The target is an SCP2 sterol-binding domain-containing protein from Paracoccaceae.

Target sequence: MSEMVKAGVKALRKKVGDRKFDGSVRFVIRDEGSIRIDENGVSIDDSDAEVTLTASVDTFRGIIEGKVKPATAFMTGRLKVDGSMGTAMKLAGLLG

Starting binder sequence: NELIKKIEYLVKLDKKLLKFQKYVKKKTDDKEIIRETKKVVSKIQKILNKKSRRLVKKLAEEMQ

Here is the predicted structure of the unmutated complex.
């Protein structure tokens, strides 16, 4: 299992806390694996979701460390969004 | 701000598309109907996402 995926799950669980996310997000980290965020929390899962966000390891790391704004990554194409943009924005607001 | 209102409108459309897709999945076991509904929703979401990217870029330019 990818160390970046493990670190990402830990970081996202800390940010989400006990809150239930009303939606489903699949975050695909290129060449590493996939992280799912839904009403049950954060898990390592590659199941289809309302939105799939795809990024490189460096972009993902930058986002979870607070060094890269998700909106900037989206504008520049470093964060690919397939599916519901509304669900993606809802997640960004929750993590904000 | 007109740009923010346009983005909110696109988000509202996206929410209606998700509700429609959930309704179809709840009301039928017909795999063809479910698959084709997902394809149509995905196609429209691609258009919404392209428009949203342009609006977000324009908003960022106004903020400098």
């Amino acid at each position: 299992m990818s160390e970046m995926v493990k670190a990402g799950v830990k970081a996202l669980r800390k940010k989400v806390g006990d809150r239930k996310f009303d939606g489903s997000v699949r975050f695909v980290i290129r060449d590493e694996g996939s992280i799912r965020i839904d009403e049950n929390g954060v898990s390592i899962d590659d199941s289809d979701a309302e939105v799939t966000l795809t990024a490189s390891v460096d972009t993902f790391r930058g986002i979870i460390e607070g060094k890269v704004k998700p909106a900037t990554a989206f504008m520049t194409g470093r964060l690919k969004v397939d599916g519901s943009m509304g669900t993606a924005m809802k997640l960004a607001g929750l993590l904000g | 701000n007109e740009l923010i209102k346009k983005i909110e409108y696109l988000v509202k459309l996206d929410k209606k598309l998700l509700k429609f897709q959930k309704y179809v999945k709840k009301k039928t076991d017909d795999k063809e109907i479910i698959r084709e509904t997902k394809k149509v929703v995905s196609k429209i979401q691609k258009i919404l996402n392209k428009k949203s990217r342009r609006l977000v870029k324009k908003l960022a330019e106004e903020m400098q």

All structures and binding outcomes here are computed predictions, and none has been measured in an assay.

## Variant 1: positions 7 and 49

With binder isoleucine 7 to leucine and asparagine 49 to methionine, the modelled complex seems about as tightly bound as the start. On helix 1, Leu7 rests against target Met89 as Ile7 does. On helix 2, Asn49 hydrogen-bonds to the target backbone at Val81 and Gly83 and touches Met85, whereas Met49 lies against Phe74, Val81 and Met85. Binder Leu10 and Asp14 also gain contact with target Met85. The added packing may offset the lost hydrogen bonds. The starting design remains the running best.

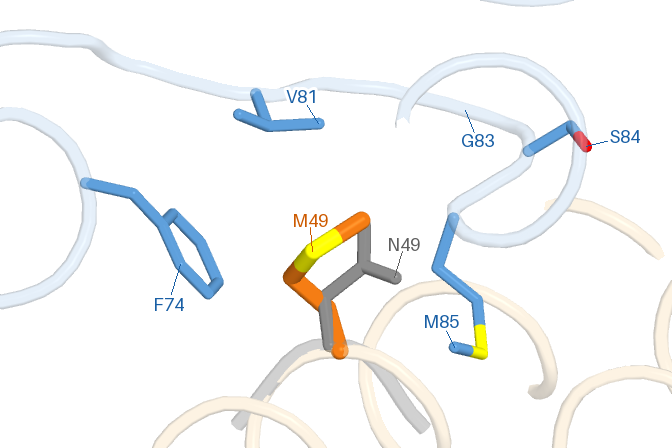
Asparagine 49 (gray) to methionine (orange), with target Phe74, Val81, Gly83, Ser84 and Met85 in blue. Each close-up shows one of several predicted models, with close polar atoms joined by dashes; only those that persist from model to model count as bonds in the text.

## Variant 2: position 52

Should the swap of serine 52 to isoleucine be made, recognition of the target is predicted to improve greatly. Ser52, on helix 2, only grazes target Phe74 and Met85, while Ile52 settles against Met85. A branched hydrocarbon probably suits this nonpolar spot better than a small hydroxyl, which is costly to bury without a partner. Ile52 is carried forward in the running best.

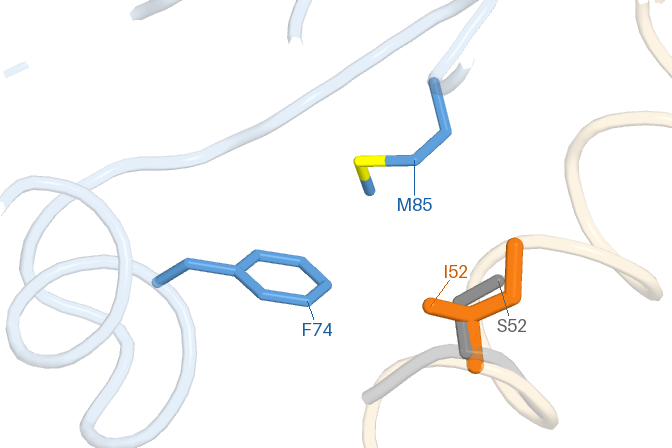
Serine 52 to isoleucine, beside target Phe74 and Met85.

## Variant 3: positions 38 and 60

Note on lysine 38 to histidine with alanine 60 to methionine: the pair weakens predicted affinity for the target. Both sit on helix 2. Lys38 forms a salt bridge with target Asp48, and the shorter, mostly neutral histidine finds no lasting partner. Met60 touches target Met75 as Ala60 does, but binder Val56 loses its contact with that residue. The lost charge pair, crowding near Met75, or both could be responsible. Neither swap is kept.

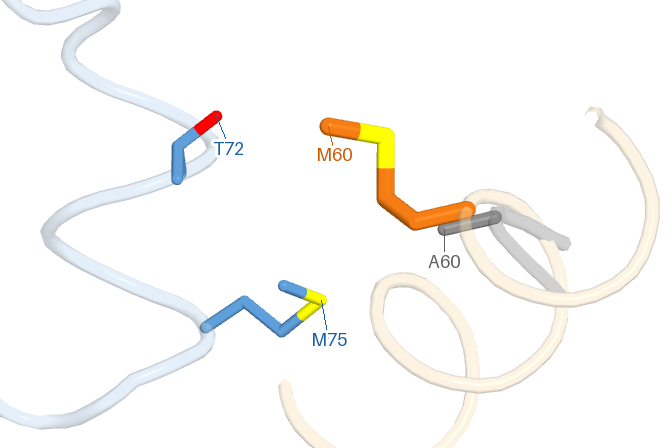
Alanine 60 to methionine, beside target Thr72 and Met75.

## Variant 4: positions 11 and 56

With valine 11 to leucine and valine 56 to methionine, the modelled complex seems more tightly bound. On helix 1, Val11 touches only target Met89, while Leu11 also reaches Met85. On helix 2, Val56 touches only target Met75, while Met56 spreads across Ala71, Phe74 and Met75. Longer nonpolar side chains plausibly cover more of this hydrophobic surface, though the gain cannot be assigned to either alone. Both join Ile52 in the running best.

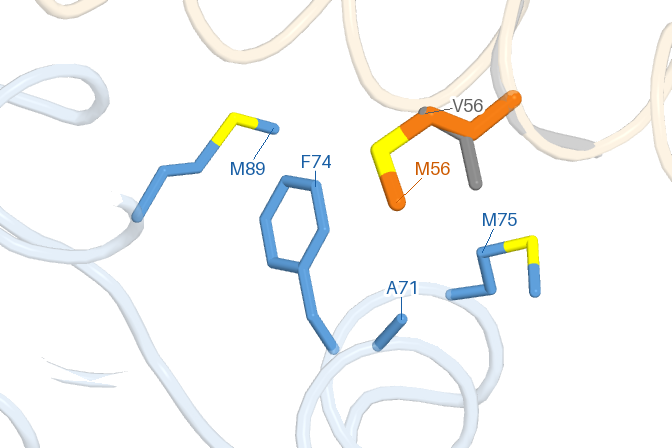
Valine 56 to methionine, among target Ala71, Phe74, Met75 and Met89.

## Variant 5: position 61

Should glutamate 61 change to lysine, recognition of the target is expected to continue essentially unaltered. Neither side chain engages the target from this site near the end of helix 2, which probably explains why reversing the charge matters so little. The running best keeps Glu61.

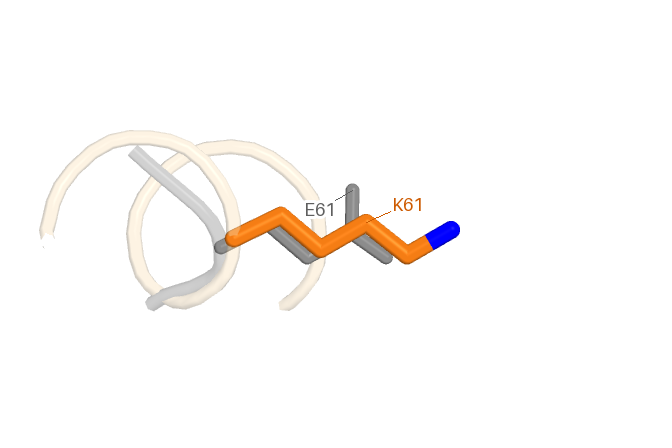
Glutamate 61 to lysine, with no target residue near enough to draw.

## Variant 6: position 45

Note on glutamine 45 to lysine: it sharply weakens predicted affinity. Gln45, on helix 2, lies against target Gly83. The variant cannot be placed reliably on the target, so the contacts of Lys45 are unknown. One possibility is that a positive charge is poorly tolerated so close to the target backbone. Gln45 stays.

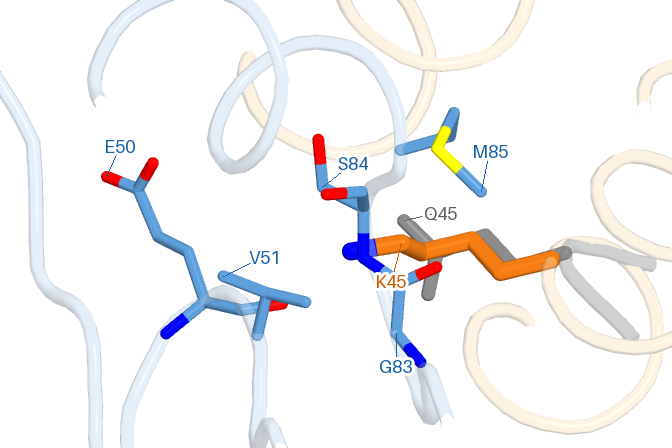
Glutamine 45 to lysine, overlaid on the running best's pose, near target Glu50, Val51, Gly83, Ser84 and Met85.

## Variant 7: positions 11 and 45

With leucine 11 to tryptophan and glutamine 45 to asparagine, the modelled complex seems much more loosely bound. Trp11 keeps leucine's contact with target Met89 but loses Met85, and Asn45 still touches target Gly83. Elsewhere, binder Asp14 gains packing and a backbone hydrogen bond with target Met85, and binder Asn49 bonds to the backbone of target Val81. These gains do not rescue the variant. The bulky indole may fit badly, although the shorter amide could share the blame. Both swaps are dropped.

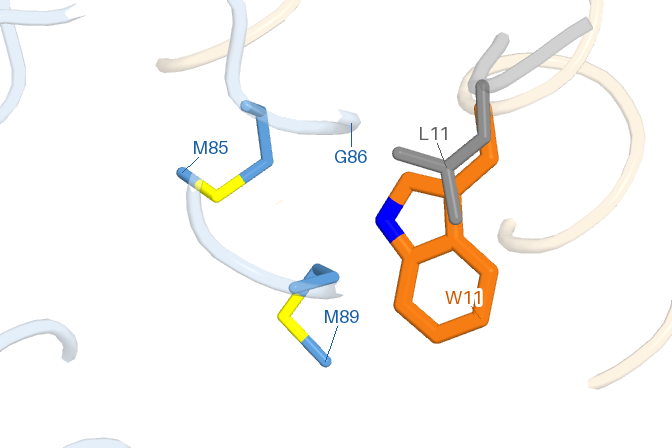
Leucine 11 to tryptophan, beside target Met85, Gly86 and Met89.

## Variant 8: position 14

Should aspartate 14 change to histidine, recognition of the target is predicted to deteriorate severely. From helix 1, Asp14 sits against target Ser84 and hydrogen-bonds both to it and to the backbone of Gly86. The histidine variant yields no trustworthy bound arrangement. A compact carboxylate is well suited to accepting bonds from a hydroxyl and a backbone amide, and the larger ring probably cannot reproduce that geometry. Asp14 stays.

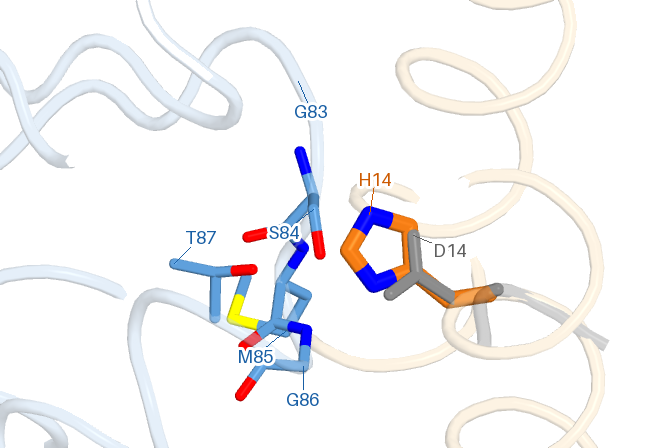
Aspartate 14 to histidine, overlaid on the running best's pose, beside target Gly83 through Thr87.

## Variant 9: positions 12 and 57

Note on lysine 12 to arginine with lysine 57 to isoleucine: the pair leaves predicted affinity about as it is. Position 12, on helix 1, makes no persistent target contact with either residue. On helix 2, Ile57 leans on target Met75 as Lys57 does, suggesting that lysine's hydrocarbon stem already supplies what this contact needs. The running best is unchanged.

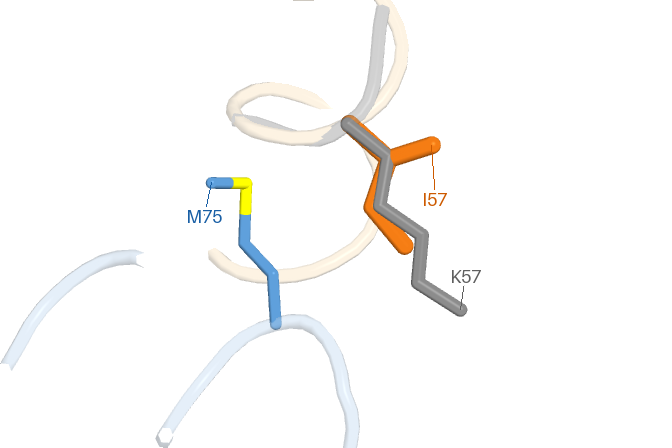
Lysine 57 to isoleucine, beside target Met75.

## Variant 10: position 53

With arginine 53 to tryptophan, the modelled complex seems more loosely bound. Arg53, on helix 2, lies across target Phe74 and Met75 and hydrogen-bonds to the backbone of each. Trp53 still touches both but bonds only to Met75, and binder Met56 loses touch with target Ala71. Arginine has several hydrogen-bond donors on a flexible arm, while the rigid indole has one and may also disturb neighboring packing. Arg53 stays.

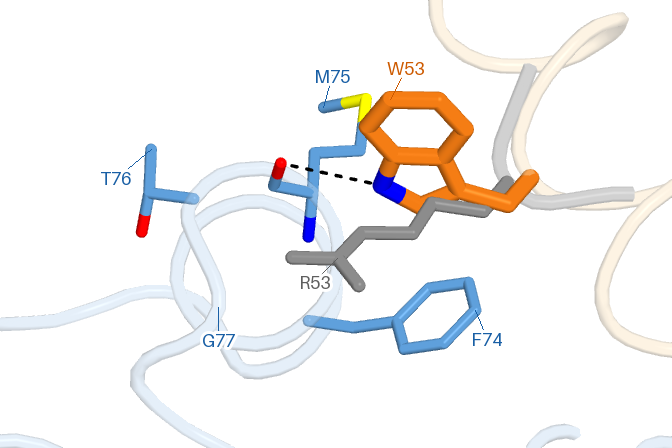
Arginine 53 to tryptophan, beside target Phe74, Met75, Thr76 and Gly77.

## Variant 11: positions 2 and 48

Should glutamate 2 change to isoleucine and leucine 48 to isoleucine, recognition of the target is expected to continue much as before. Position 2 on helix 1 and position 48 on helix 2 hold no stable contact with the target before or after, so the swaps appear to offer the interface nothing. Neither is carried forward.

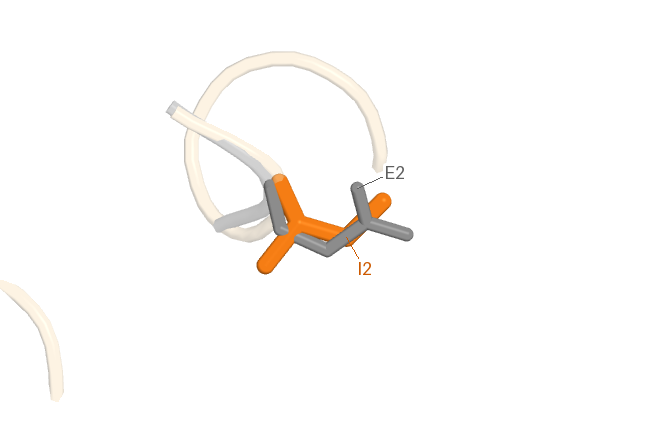
Glutamate 2 to isoleucine, with no target residue within drawing range.

## Variant 12: position 11

Note on leucine 11 to phenylalanine: it weakens predicted affinity. Phe11 touches target Met85 and Met89 just as Leu11 does, so the contacts alone do not explain the loss. A flat, rigid ring may fit these methionines less well than leucine, which would also be consistent with the tryptophan variant. Leu11 stays.

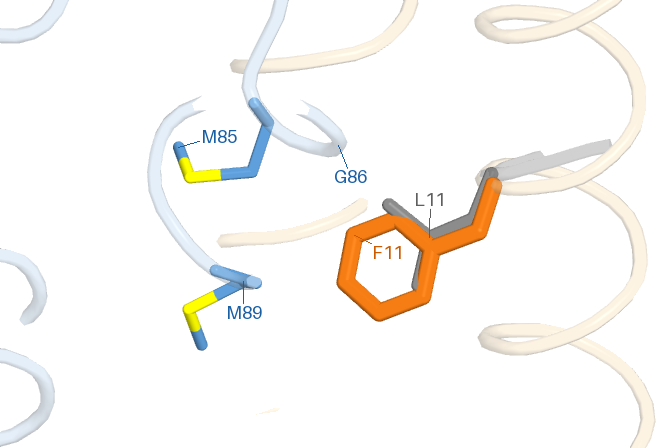
Leucine 11 to phenylalanine, beside target Met85, Gly86 and Met89.

## Variant 13: position 45

With glutamine 45 to methionine, the modelled complex seems about as tightly bound. Met45 retains the contact with target Gly83 and adds Ser84, while binder Asp14 gains a hydrogen bond to the backbone of target Met85. Glutamine's amide thus looks dispensable. Set beside the lysine and asparagine variants, this suggests that an uncharged side chain of similar reach is what fits. The running best keeps Gln45.

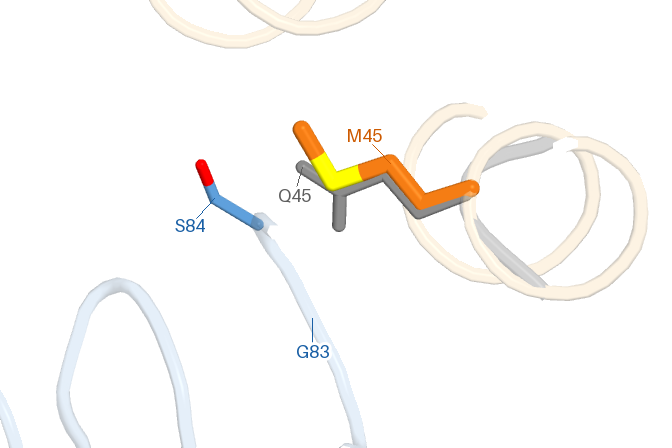
Glutamine 45 to methionine, beside target Gly83 and Ser84.

## Variant 14: position 57

Should lysine 57 change to isoleucine on its own, recognition of the target is predicted to stay much the same. Both side chains rest on target Met75. This isolates one swap from variant 9 and suggests that the positive charge here contributes little. Lys57 stays.

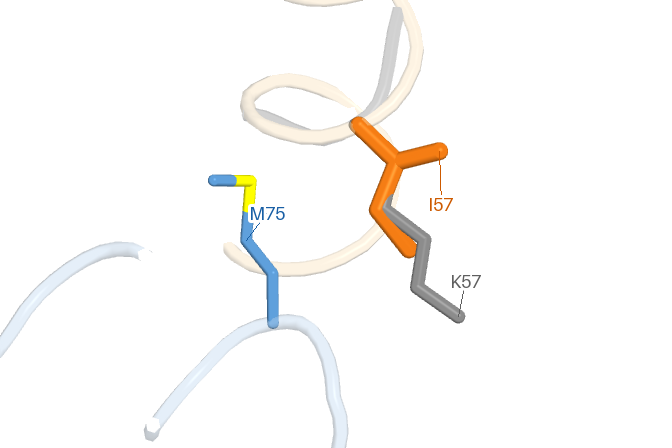
Lysine 57 to isoleucine, next to target Met75.

## Variant 15: position 39

Note on lysine 39 to arginine: it leaves computed affinity essentially as it is. Unlike its helix 2 neighbor Lys38, this position has no regular partner on the target with either side chain, and the swap preserves its charge. The running best is unchanged.

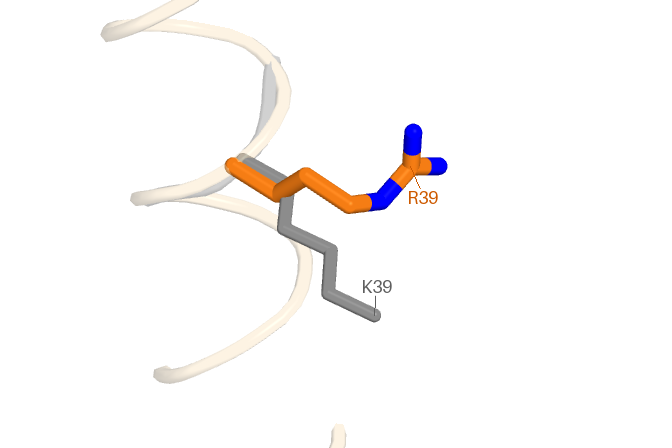
Lysine 39 to arginine, with no target residue close enough to show.

## Variant 16: positions 11 and 56

With leucine 11 to serine and methionine 56 to valine, the modelled complex seems far more loosely bound. In the running best, Leu11 covers target Met85 and Met89, and Met56 covers target Ala71, Phe74 and Met75. The variant's placement is too uncertain to read new contacts. Shrinking both side chains, and making one polar, probably removes hydrophobic support from both helices, but their shares cannot be separated. Neither swap is kept.

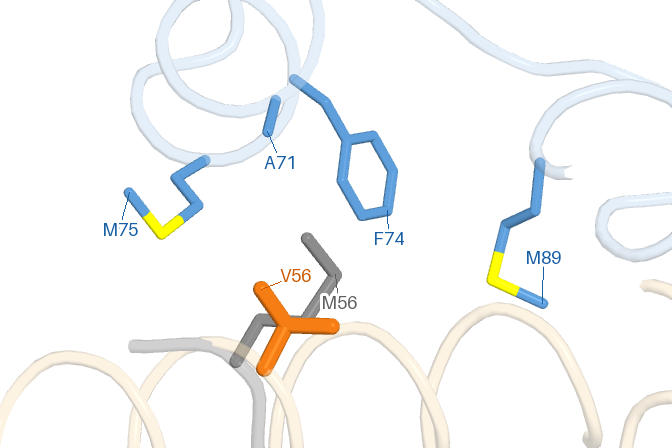
Methionine 56 to valine, with target Ala71, Phe74, Met75 and Met89.

## Variant 17: positions 20 and 57

Should phenylalanine 20 change to leucine and lysine 57 to isoleucine, recognition of the target is expected to continue largely unaltered. Position 20, on helix 1, does not engage the target in either form, and Ile57 again takes over lysine's contact with target Met75. The running best stands.

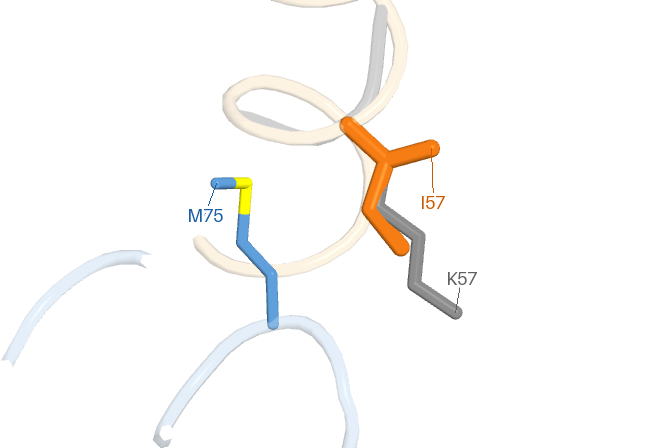
Lysine 57 to isoleucine, shown with target Met75.

## Variant 18: position 49

Note on asparagine 49 to aspartate: it greatly weakens predicted affinity. Asp49 still touches target Met85 but loses asparagine's hydrogen bond to the backbone of Gly83. Although similar in shape, aspartate cannot donate that bond and probably leaves an unpaired charge against a nonpolar surface. Methionine also lacks the bond yet is tolerated in variant 1, so the charge, or the absence of compensating packing, may be the difference. Asn49 stays.

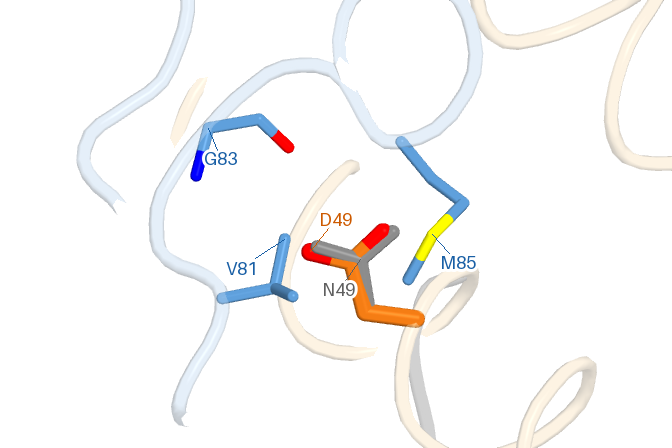
Asparagine 49 to aspartate, beside target Val81, Gly83 and Met85.

## The best design

The overall best is variant 4, which carries valine 11 to leucine, serine 52 to isoleucine and valine 56 to methionine. It is predicted to bind far better than the start, and its interface is modelled with confidence.

Final binder sequence: NELIKKIEYLLKLDKKLLKFQKYVKKKTDDKEIIRETKKVVSKIQKILNKKIRRLMKKLAEEMQ

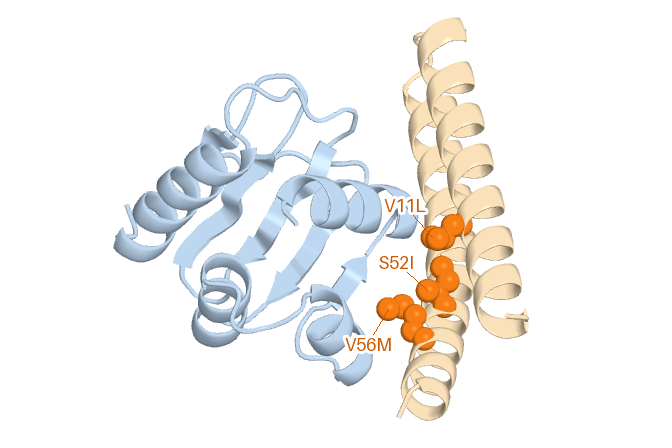
The whole final complex, with the target pale blue, the binder pale orange and the side chains that differ from the start as orange spheres.

## What this target wants from a binder

The predictions favor nonpolar, nonaromatic side chains over the target's methionine-rich surface of Ala71, Phe74, Met75, Met85 and Met89. Binder Ile52 gives the clearest single gain, and Leu11 and Met56 add to it as a pair.

Around that core, they favor keeping specific polar groups on the binder: Asp14 for target Ser84 and the Gly86 backbone, Asn49 for the Gly83 backbone, and Arg53 for the Phe74 and Met75 backbone. Binder position 45 suits neutral glutamine or methionine. Binder Lys38 and Lys22 form salt bridges with target Asp48 and Glu50 respectively, though neither is tested alone.

The single swaps to avoid are histidine at 14, lysine at 45 and aspartate at 49, followed by the less damaging phenylalanine at 11 and tryptophan at 53. The pairs Trp11 with Asn45, Ser11 with Val56, and His38 with Met60 are also disfavored. Position 57 accepts lysine or isoleucine, and the swaps tried at the noncontacting positions 2, 12, 20, 39, 48 and 61 bring no clear predicted benefit.